Student: The surface this nanobody covers is a largely hydrophobic patch of helices and an adjoining loop, with several acidic side chains, on a carrier domain-containing protein from Paenibacillus.

The target sequence is: MYDKIVDILCAIKEDQPELRQSLSPATDLNNDIGLDSLQMIQFMLKVEDQLNVAIDYDQFDYEHLESIETFISFLKSCQSQAQPLYEDVKQ

The starting nanobody is: QLQLVESGGGLVQAGGSMRLSCAASGSFPIIFDGWHRQAPGKQRELVAAIMGDVLYYDDSVKGRFTISRDNTKNTVYLQMNSLKVEDTAVYYCARNVRENHRARTYWGQGTQVTVSS

Predicted structure:
Amino acid sequence: MYDKIVDILCAIKEDQPELRQSLSPATDLNNDIGLDSLQMIQFMLKVEDQLNVAIDYDQFDYEHLESIETFISFLKSCQSQAQPLYEDVKQ
Amino acid sequence: QLQLVESGGGLVQAGGSMRLSCAASGSFPIIFDGWHRQAPGKQRELVAAIMGDVLYYDDSVKGRFTISRDNTKNTVYLQMNSLKVEDTAVYYCARNVRENHRARTYWGQGTQVTVSS
Repeated sequence: MYDKIVDILCAIKEDQPELRQSLSPATDLNNDIGLDSLQMIQFMLKVEDQLNVAIDYDQFDYEHLESIETFISFLKSCQSQAQPLYEDVKQ
Repeated sequence: QLQLVESGGGLVQAGGSMRLSCAASGSFPIIFDGWHRQAPGKQRELVAAIMGDVLYYDDSVKGRFTISRDNTKNTVYLQMNSLKVEDTAVYYCARNVRENHRARTYWGQGTQVTVSS
């Protein structure tokens, strides 16, 4: 799970080729990486798609971004409900 | 096909304030709510979003706009303060929901916001 999250972060932050070497389970997703609004939406949607997880957004809060490790723990709590992949559909 | 209804748009003087509302029908699990805008001749852009309790803003509106949600009214708001002429656009609310184990995005019809100098 950690390696896939790192791959997604590196794909979003293409302008930081050294990013992978600086990442650890303790990396703060807000303060150390600094995803903007669009990047965060892309990150969450890519995580759901590539990890096949339905994130419980009702429980999602800033504490879950304090480290990659805490984010993984949150994702594991969501996997207990095993959901199919989703895709956007235009009206 | 509309399940989102925007209101609150109109004409406002630069430096003024305006609150947009987006009333939603239905009770699907929400992935995110967002406000987008489209100025004439430009692409639609994300202005603000809310995912659970986490809020996101475009840099051009940080400190001036606030997105909020009232779950008892199933309504999403965009409070716009210190408005600039550059904020002139059609504003669209969007709601991404999980419907039948799939994500689906619903869009409103849009509300015009015009900021005069």

How should I read the comparisons?

Tutor: Every structure and every effect on binding here is computed rather than measured. Residues are numbered sequentially along each chain, without an antibody numbering scheme. Each trial alters the current lead, the best design so far.

Student: If D53R+A103P were made in the starting binder, would binding suffer?

Tutor: No, predicted binding improves, and this becomes the current lead. In the binder's CDR2, D53 sits near the like-charged target D61. Arginine removes that mismatch, lies against D61, keeps the main-chain hydrogen bond with target F60 and adds a bond to the backbone of target D58. In CDR3, P103 meets target L45, where alanine had no lasting contact, and binder V54 also reaches target L65. Either substitution could be responsible.

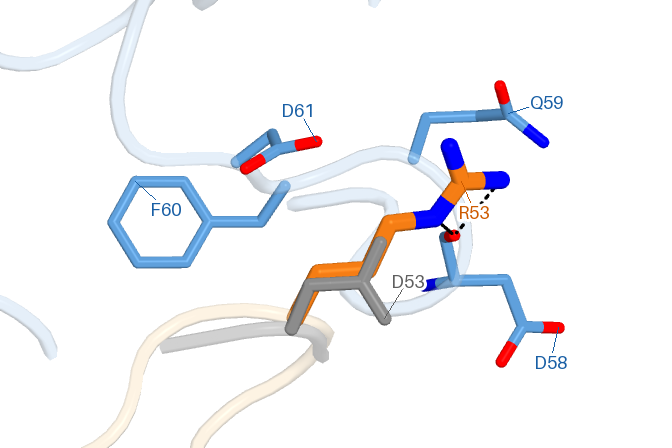
D53R beside target D58, F60 and D61, with the old side chain gray, the new one orange and target residues blue. Here and below, any dashes link polar atoms that lie close in one sampled model; the text counts only contacts that most of the models share.

Student: Is R53N good or bad for binding?

Tutor: Neither, by prediction, so R53 stays. Asparagine also bonds to the backbone of target D58 and F60 and rests against D61. A positive charge therefore seems unnecessary here.

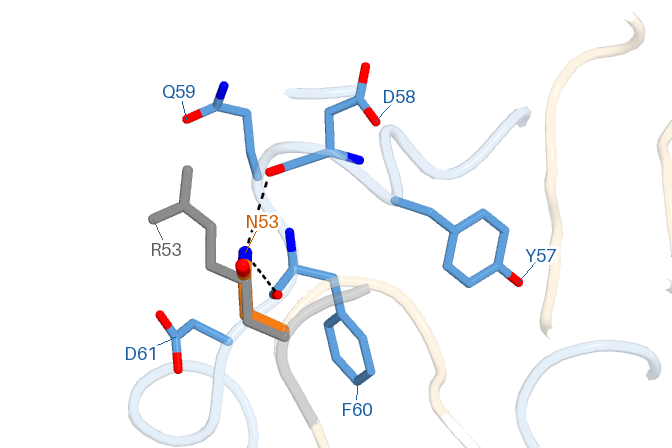
R53N with target D58, F60 and D61.

Student: Suppose I'm considering ordering Y56F. Does it bind better or worse than the current lead?

Tutor: Far better in the prediction, and it takes over as the current lead. Both rings at this CDR2 position touch target S37 and M40, but phenylalanine also reaches I41. The hydroxyl probably suits this greasy spot poorly, since burying a polar group without a partner is costly. The gain comes even though binder L46 leaves target S37 and binder V54 leaves target L65.

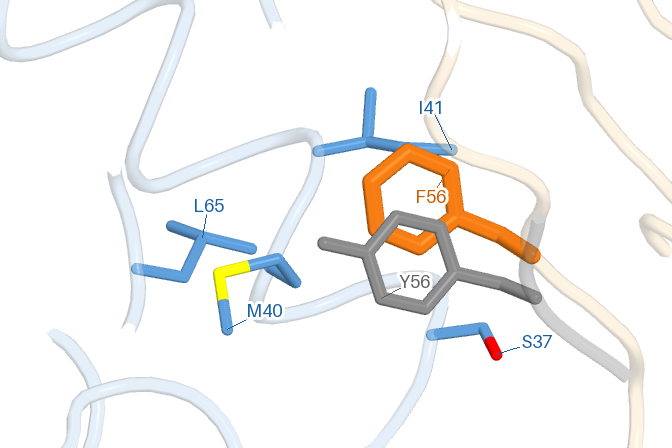
Y56F with target S37, M40 and I41.

Student: What consequence does P29Y+F56L have?

Tutor: Modelled binding becomes stronger, and both are carried forward. In CDR1, P29 has no consistent partner, whereas tyrosine hydrogen-bonds to the backbone of target I55. Leucine covers target S37, M40 and I41 as phenylalanine does, and the contacts just lost by binder L46 and V54 return. This trial cannot divide the credit.

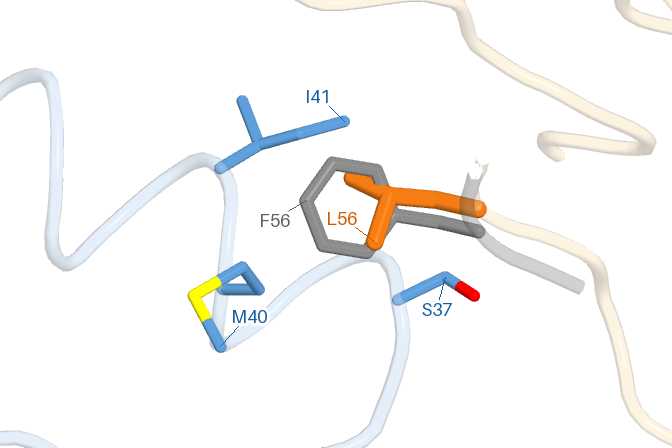
F56L with target S37, M40 and I41.

Student: Does I31L+G52L bind more tightly or more loosely than the current lead?

Tutor: Much more loosely, the prediction says, so it is dropped. Binder I31 lies against target L45 and Y57, while binder G52 just grazes target Y57 and F60. The variant cannot be placed reliably, so its contacts are unknown. There may be no room for leucine in place of glycine, though I31L could also contribute.

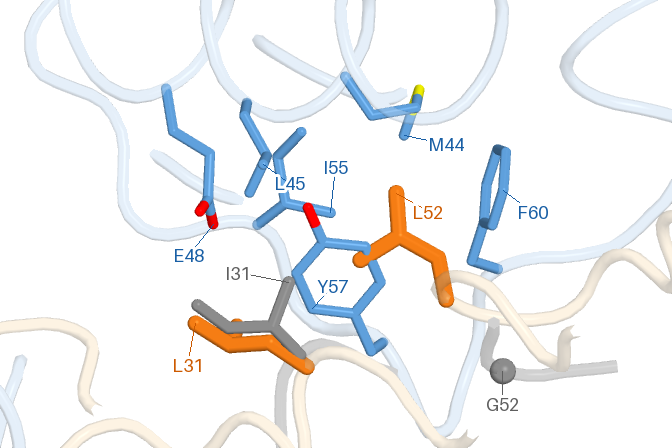
I31L+G52L laid onto the earlier design's pose, near target L45, Y57 and F60.

Student: Would binding suffer with R98L?

Tutor: Yes, it is predicted to suffer greatly, and R98 stays. This CDR3 arginine forms a salt bridge with target E48. Leucine cannot pair with an acid and only brushes target V89, so the lost charge pair is a likely cause.

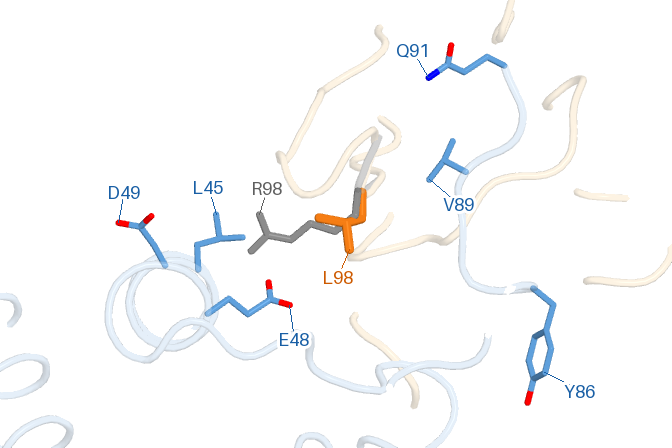
R98L with target E48, Y86 and V89.

Student: Good or bad for binding: F32Y?

Tutor: Good, as computed, and it joins the current lead. Either ring at this CDR1 position rests on target I41. Elsewhere, the binder's framework L46 gains contact with target L38, while binder R53 loses a salt bridge it had been making to target D61. The new hydroxyl shows no target partner, so the contacts don't clearly explain the gain.

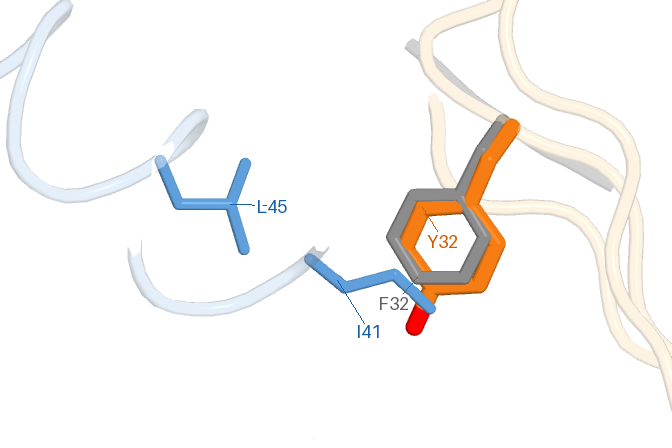
F32Y with target I41 and L45.

Student: If I ordered Y29F+L56Y, should I expect better or worse binding?

Tutor: Expect far worse; the current lead stands. By now binder Y29 hydrogen-bonds to target D56 and the backbone of target Y57. Phenylalanine touches both residues but makes neither bond. At binder position 56, tyrosine loses target I41, which agrees with its earlier poor showing against phenylalanine. Both substitutions plausibly cost something.

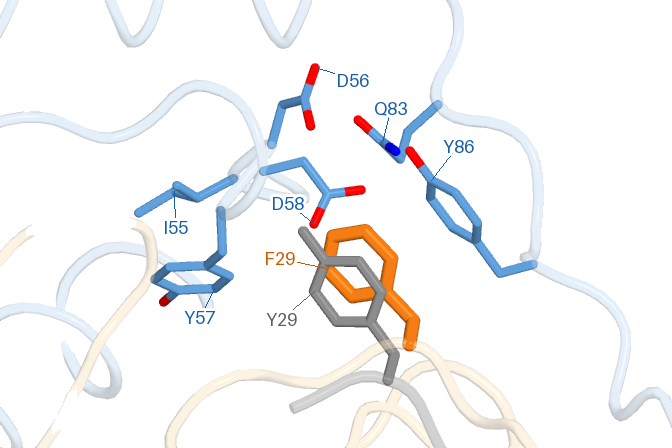
Y29F with target I55, D56 and Y57.

Student: What does L55P do to binding?

Tutor: Predicted binding becomes weaker, so leucine is kept. The backbone of binder L55 hydrogen-bonds to target Y62, whereas proline merely leans on that residue. Proline has no amide hydrogen and restricts the backbone, either of which could explain the missing bond. Binder V54 also loses target L65, although binder R53 regains its salt bridge with target D61.

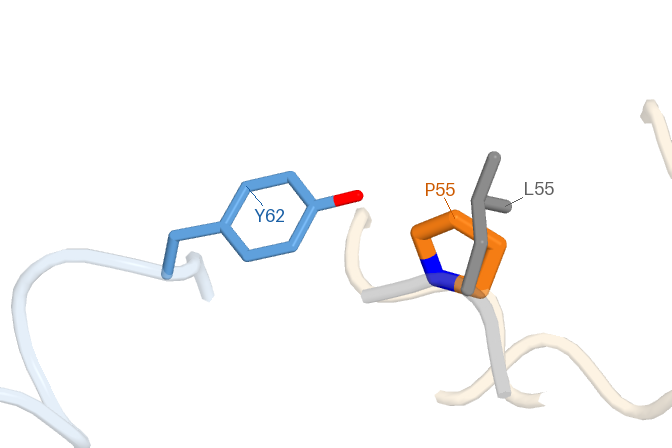
L55P with target Y62.

Student: Is the hold tighter or looser with Y29L+L56S?

Tutor: Looser in the model, and neither is retained. Binder L29 has no stable contact to replace the tyrosine's hydrogen bonds, and the small, polar S56 keeps target S37 but gives up M40 and I41. The whole binder shifts. Its A49 meets target I41, its M51 meets target M40 and its R53 pairs with target D61. Meanwhile its I31 leaves target L45, and its Y57 and R98 lose hydrogen bonds to target S37 and I55, respectively. With so much moving, no single cause can be picked out.

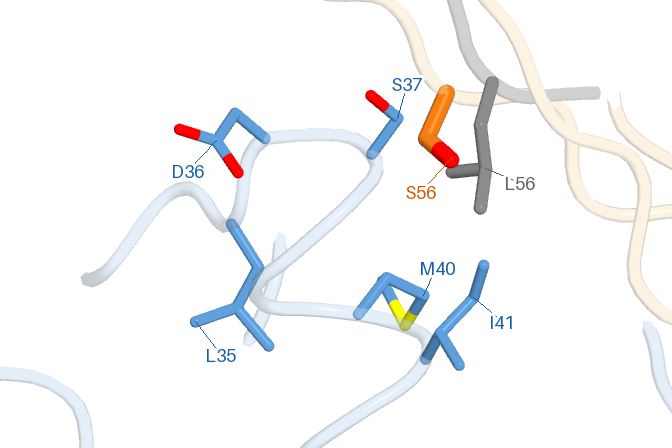
L56S with target S37, M40 and I41.

Student: If V54Y+P103A were made, would binding suffer?

Tutor: Yes, severely, according to the prediction, so the pair is set aside. Binder V54 nestles among target F60, D61, Y62 and L65. Tyrosine adds a hydrogen bond to target N30 and a contact with M40, but leaves D61. Alanine at binder position 103 scarcely reaches target L45, which proline sits against, and binder L46 loses target L38.

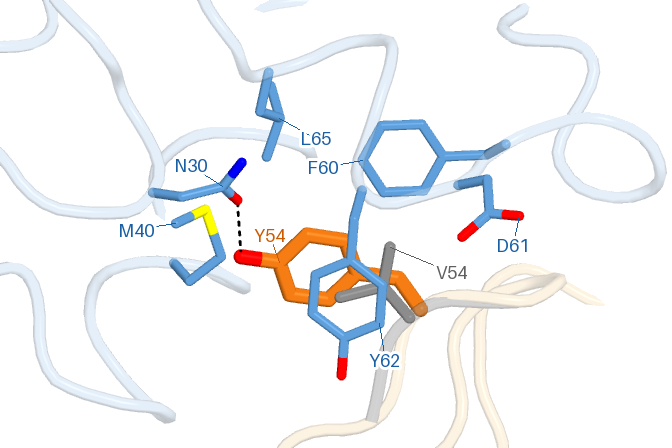
V54Y, from the paired substitution, with target N30, M40, F60 and Y62.

Student: And V54Y alone, good or bad?

Tutor: Bad for predicted binding, though less so than the pair, and V54 stays. Tyrosine makes the same contacts as in that trial, so touching more residues need not help; compact valine may simply fit better. The comparison also suggests that P103A adds its own penalty, at least alongside Y54, perhaps by loosening the contact with target L45.

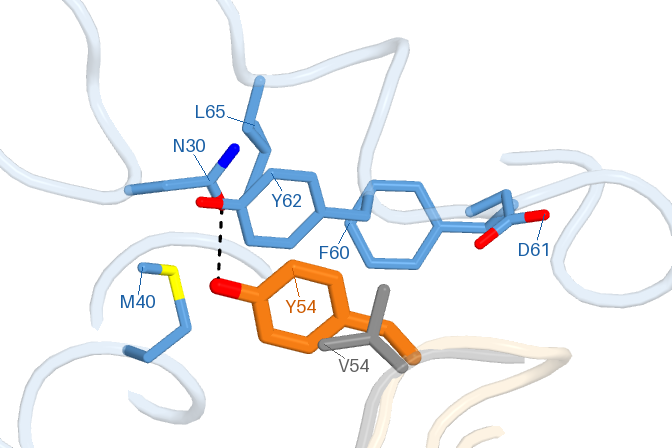
V54Y alone, with target N30, F60, D61 and L65.

Student: Would M51S be a better or worse binder to order?

Tutor: Far worse, by prediction, and it is not kept. Binder M51, in CDR2, fits into a hydrophobic cluster formed by target I41, M44, Y57 and F60. The serine variant has no dependable binding arrangement. A short polar side chain presumably leaves that cluster unfilled.

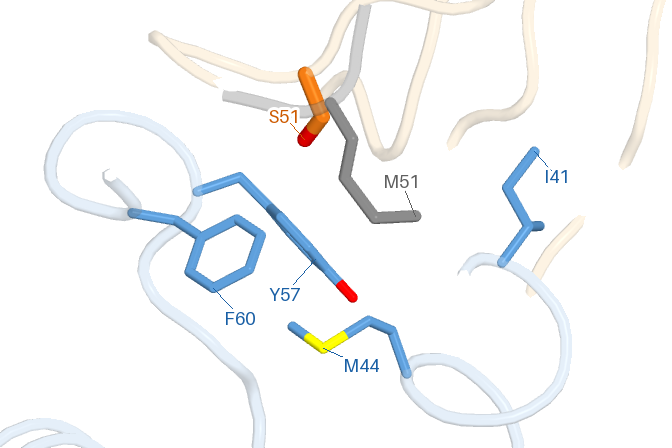
M51S laid onto the earlier design's pose, near target I41, M44, Y57 and F60.

Student: What is the consequence of M51W?

Tutor: Computed binding becomes much weaker, so methionine remains. Tryptophan touches the same target residues and M40 as well, so the contacts alone don't explain the drop. Taken with serine, it suggests that the site needs a hydrophobic side chain of a particular shape, which flexible methionine can adopt and a bulky, rigid ring cannot.

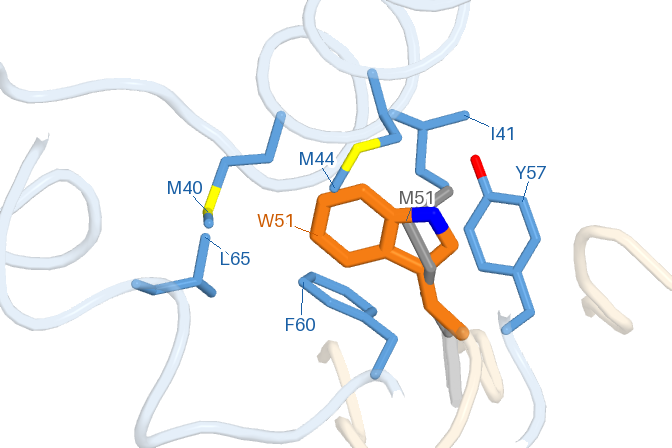
M51W with target M40, I41, M44, Y57 and F60.

Student: Does Y32R+R53Q bind more tightly or more loosely?

Tutor: Far more loosely, as modelled, and the current lead is unchanged. Binder R32 still touches target I41, but brings a charge to a hydrophobic surface. Binder Q53 keeps the contacts with target F60 and D61 but lacks the bond to D58. Binder I31 and L46 also lose target L45 and L38, respectively. Since neutral asparagine is tolerated at 53, lost charge alone is an unlikely cause, but neither substitution is isolated.

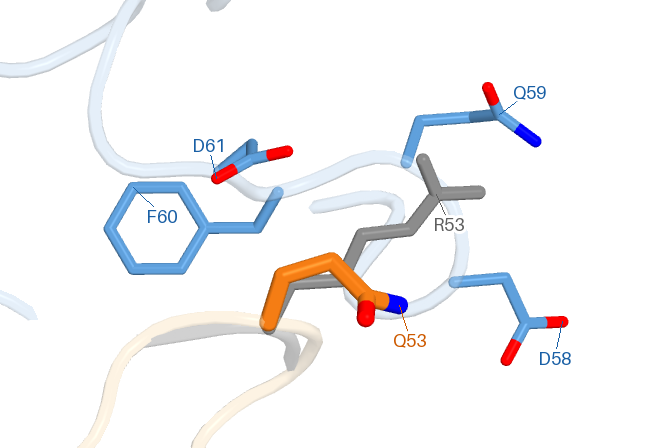
R53Q with target D58, F60 and D61.

Student: Would R98L hurt binding now that the current lead carries Y32?

Tutor: Yes, the predicted loss is again large, and arginine is retained. Here binder R98 pairs with target E48, lies along A54 and hydrogen-bonds to the backbone of I55. Leucine trades all that for contact with target Y86, apparently a poor replacement for arginine's reach and polar tip.

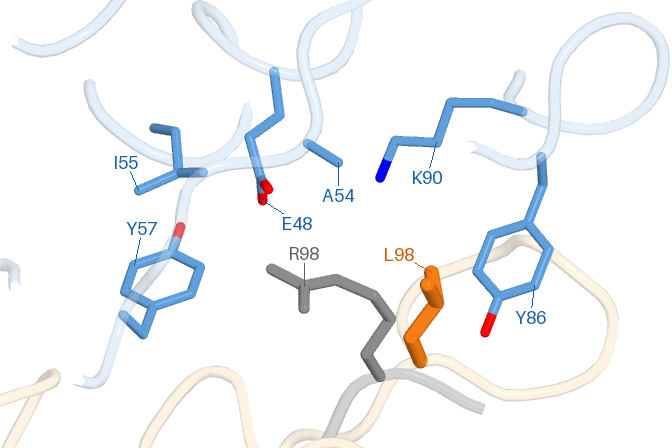
R98L with target E48, A54, I55 and Y86.

Student: Is G52D good or bad?

Tutor: Very bad in the prediction, so glycine stays. Binder G52 only skims target Y57 and F60, and the aspartate variant yields no trustworthy placement. Glycine may permit a close approach or a backbone shape that larger residues cannot, and the nearby target acids could make a negative charge harder still to accommodate.

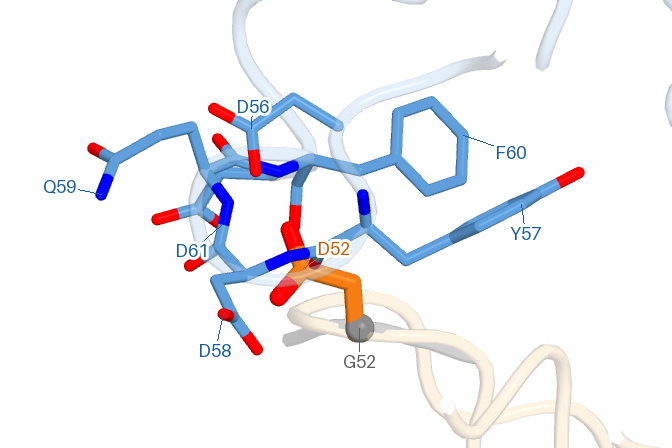
G52D laid onto the earlier design's pose, near target Y57, D58 and F60.

Student: If I ordered L55F, would it bind better or worse?

Tutor: Neither; it is expected to be about the same, and L55 is kept. Phenylalanine preserves the bond from the binder's backbone to target Y62. Alongside the proline result, this suggests that the main chain matters more here than the side chain.

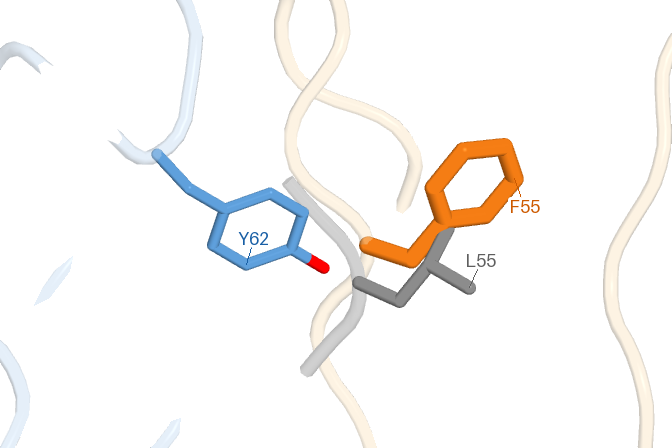
L55F with target Y62.

Student: What effect does G52H+R53F have?

Tutor: Predicted binding becomes much weaker, and neither is adopted. The model cannot settle on a placement, so whether the bonds from binder position 53 to target D58 and F60 survive is unknown. The result matches the other replacements of binder G52, although R53F may share the blame.

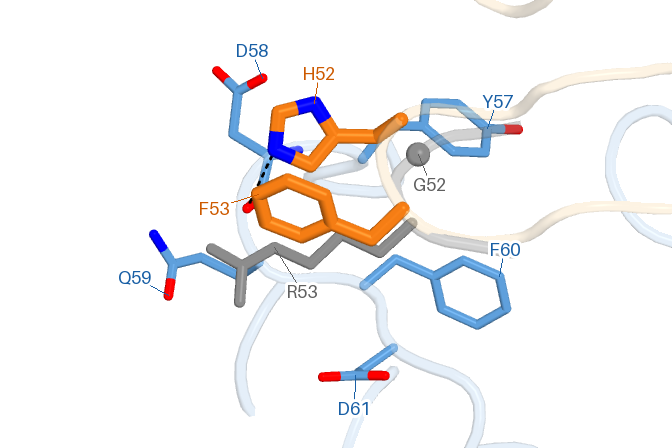
G52H+R53F with target Y57, D58, F60 and D61.

Student: Which design ranks highest overall?

Tutor: The one carrying P29Y+F32Y+D53R+Y56L+A103P relative to the start. It is predicted to bind far better than the starting nanobody, with a confidently modelled interface.

Its sequence is: QLQLVESGGGLVQAGGSMRLSCAASGSFYIIYDGWHRQAPGKQRELVAAIMGRVLLYDDSVKGRFTISRDNTKNTVYLQMNSLKVEDTAVYYCARNVRENHRPRTYWGQGTQVTVSS

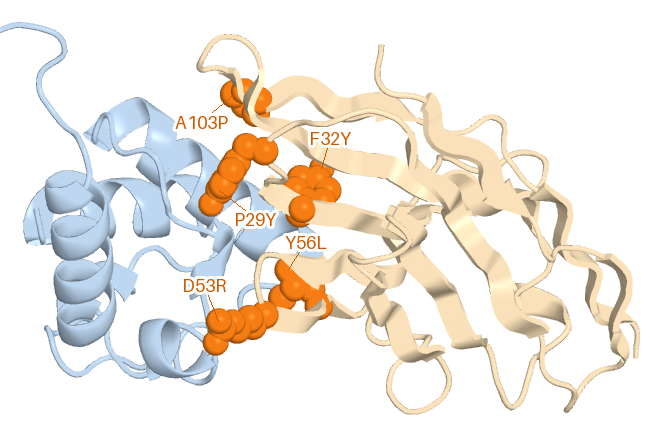
The whole final complex, with the target pale blue, the binder pale orange and side chains that differ from the start as orange spheres.

Student: So what does this target want from a binder?

Tutor: The predictions favor a closely fitted hydrophobic center in CDR2: methionine at 51 against target I41, M44, Y57 and F60, glycine at 52, compact valine at 54, and leucine or phenylalanine at 56 against target M40 and I41. Binder I31, Y32 and P103 extend the cover over target I41 and L45.

Around that center, they favor polar anchors: arginine at 98 for target E48, arginine or asparagine at 53 for the target loop's backbone, and a main chain at 55 free to bond with target Y62. Tyrosine at 29, bonding to target D56 and Y57, also looks useful, though it is only tested in pairs.

They argue against replacing binder G52, putting serine or tryptophan at 51, tyrosine at 54 or 56, or proline at 55, and trading the salt bridge at 98 for a hydrophobic contact.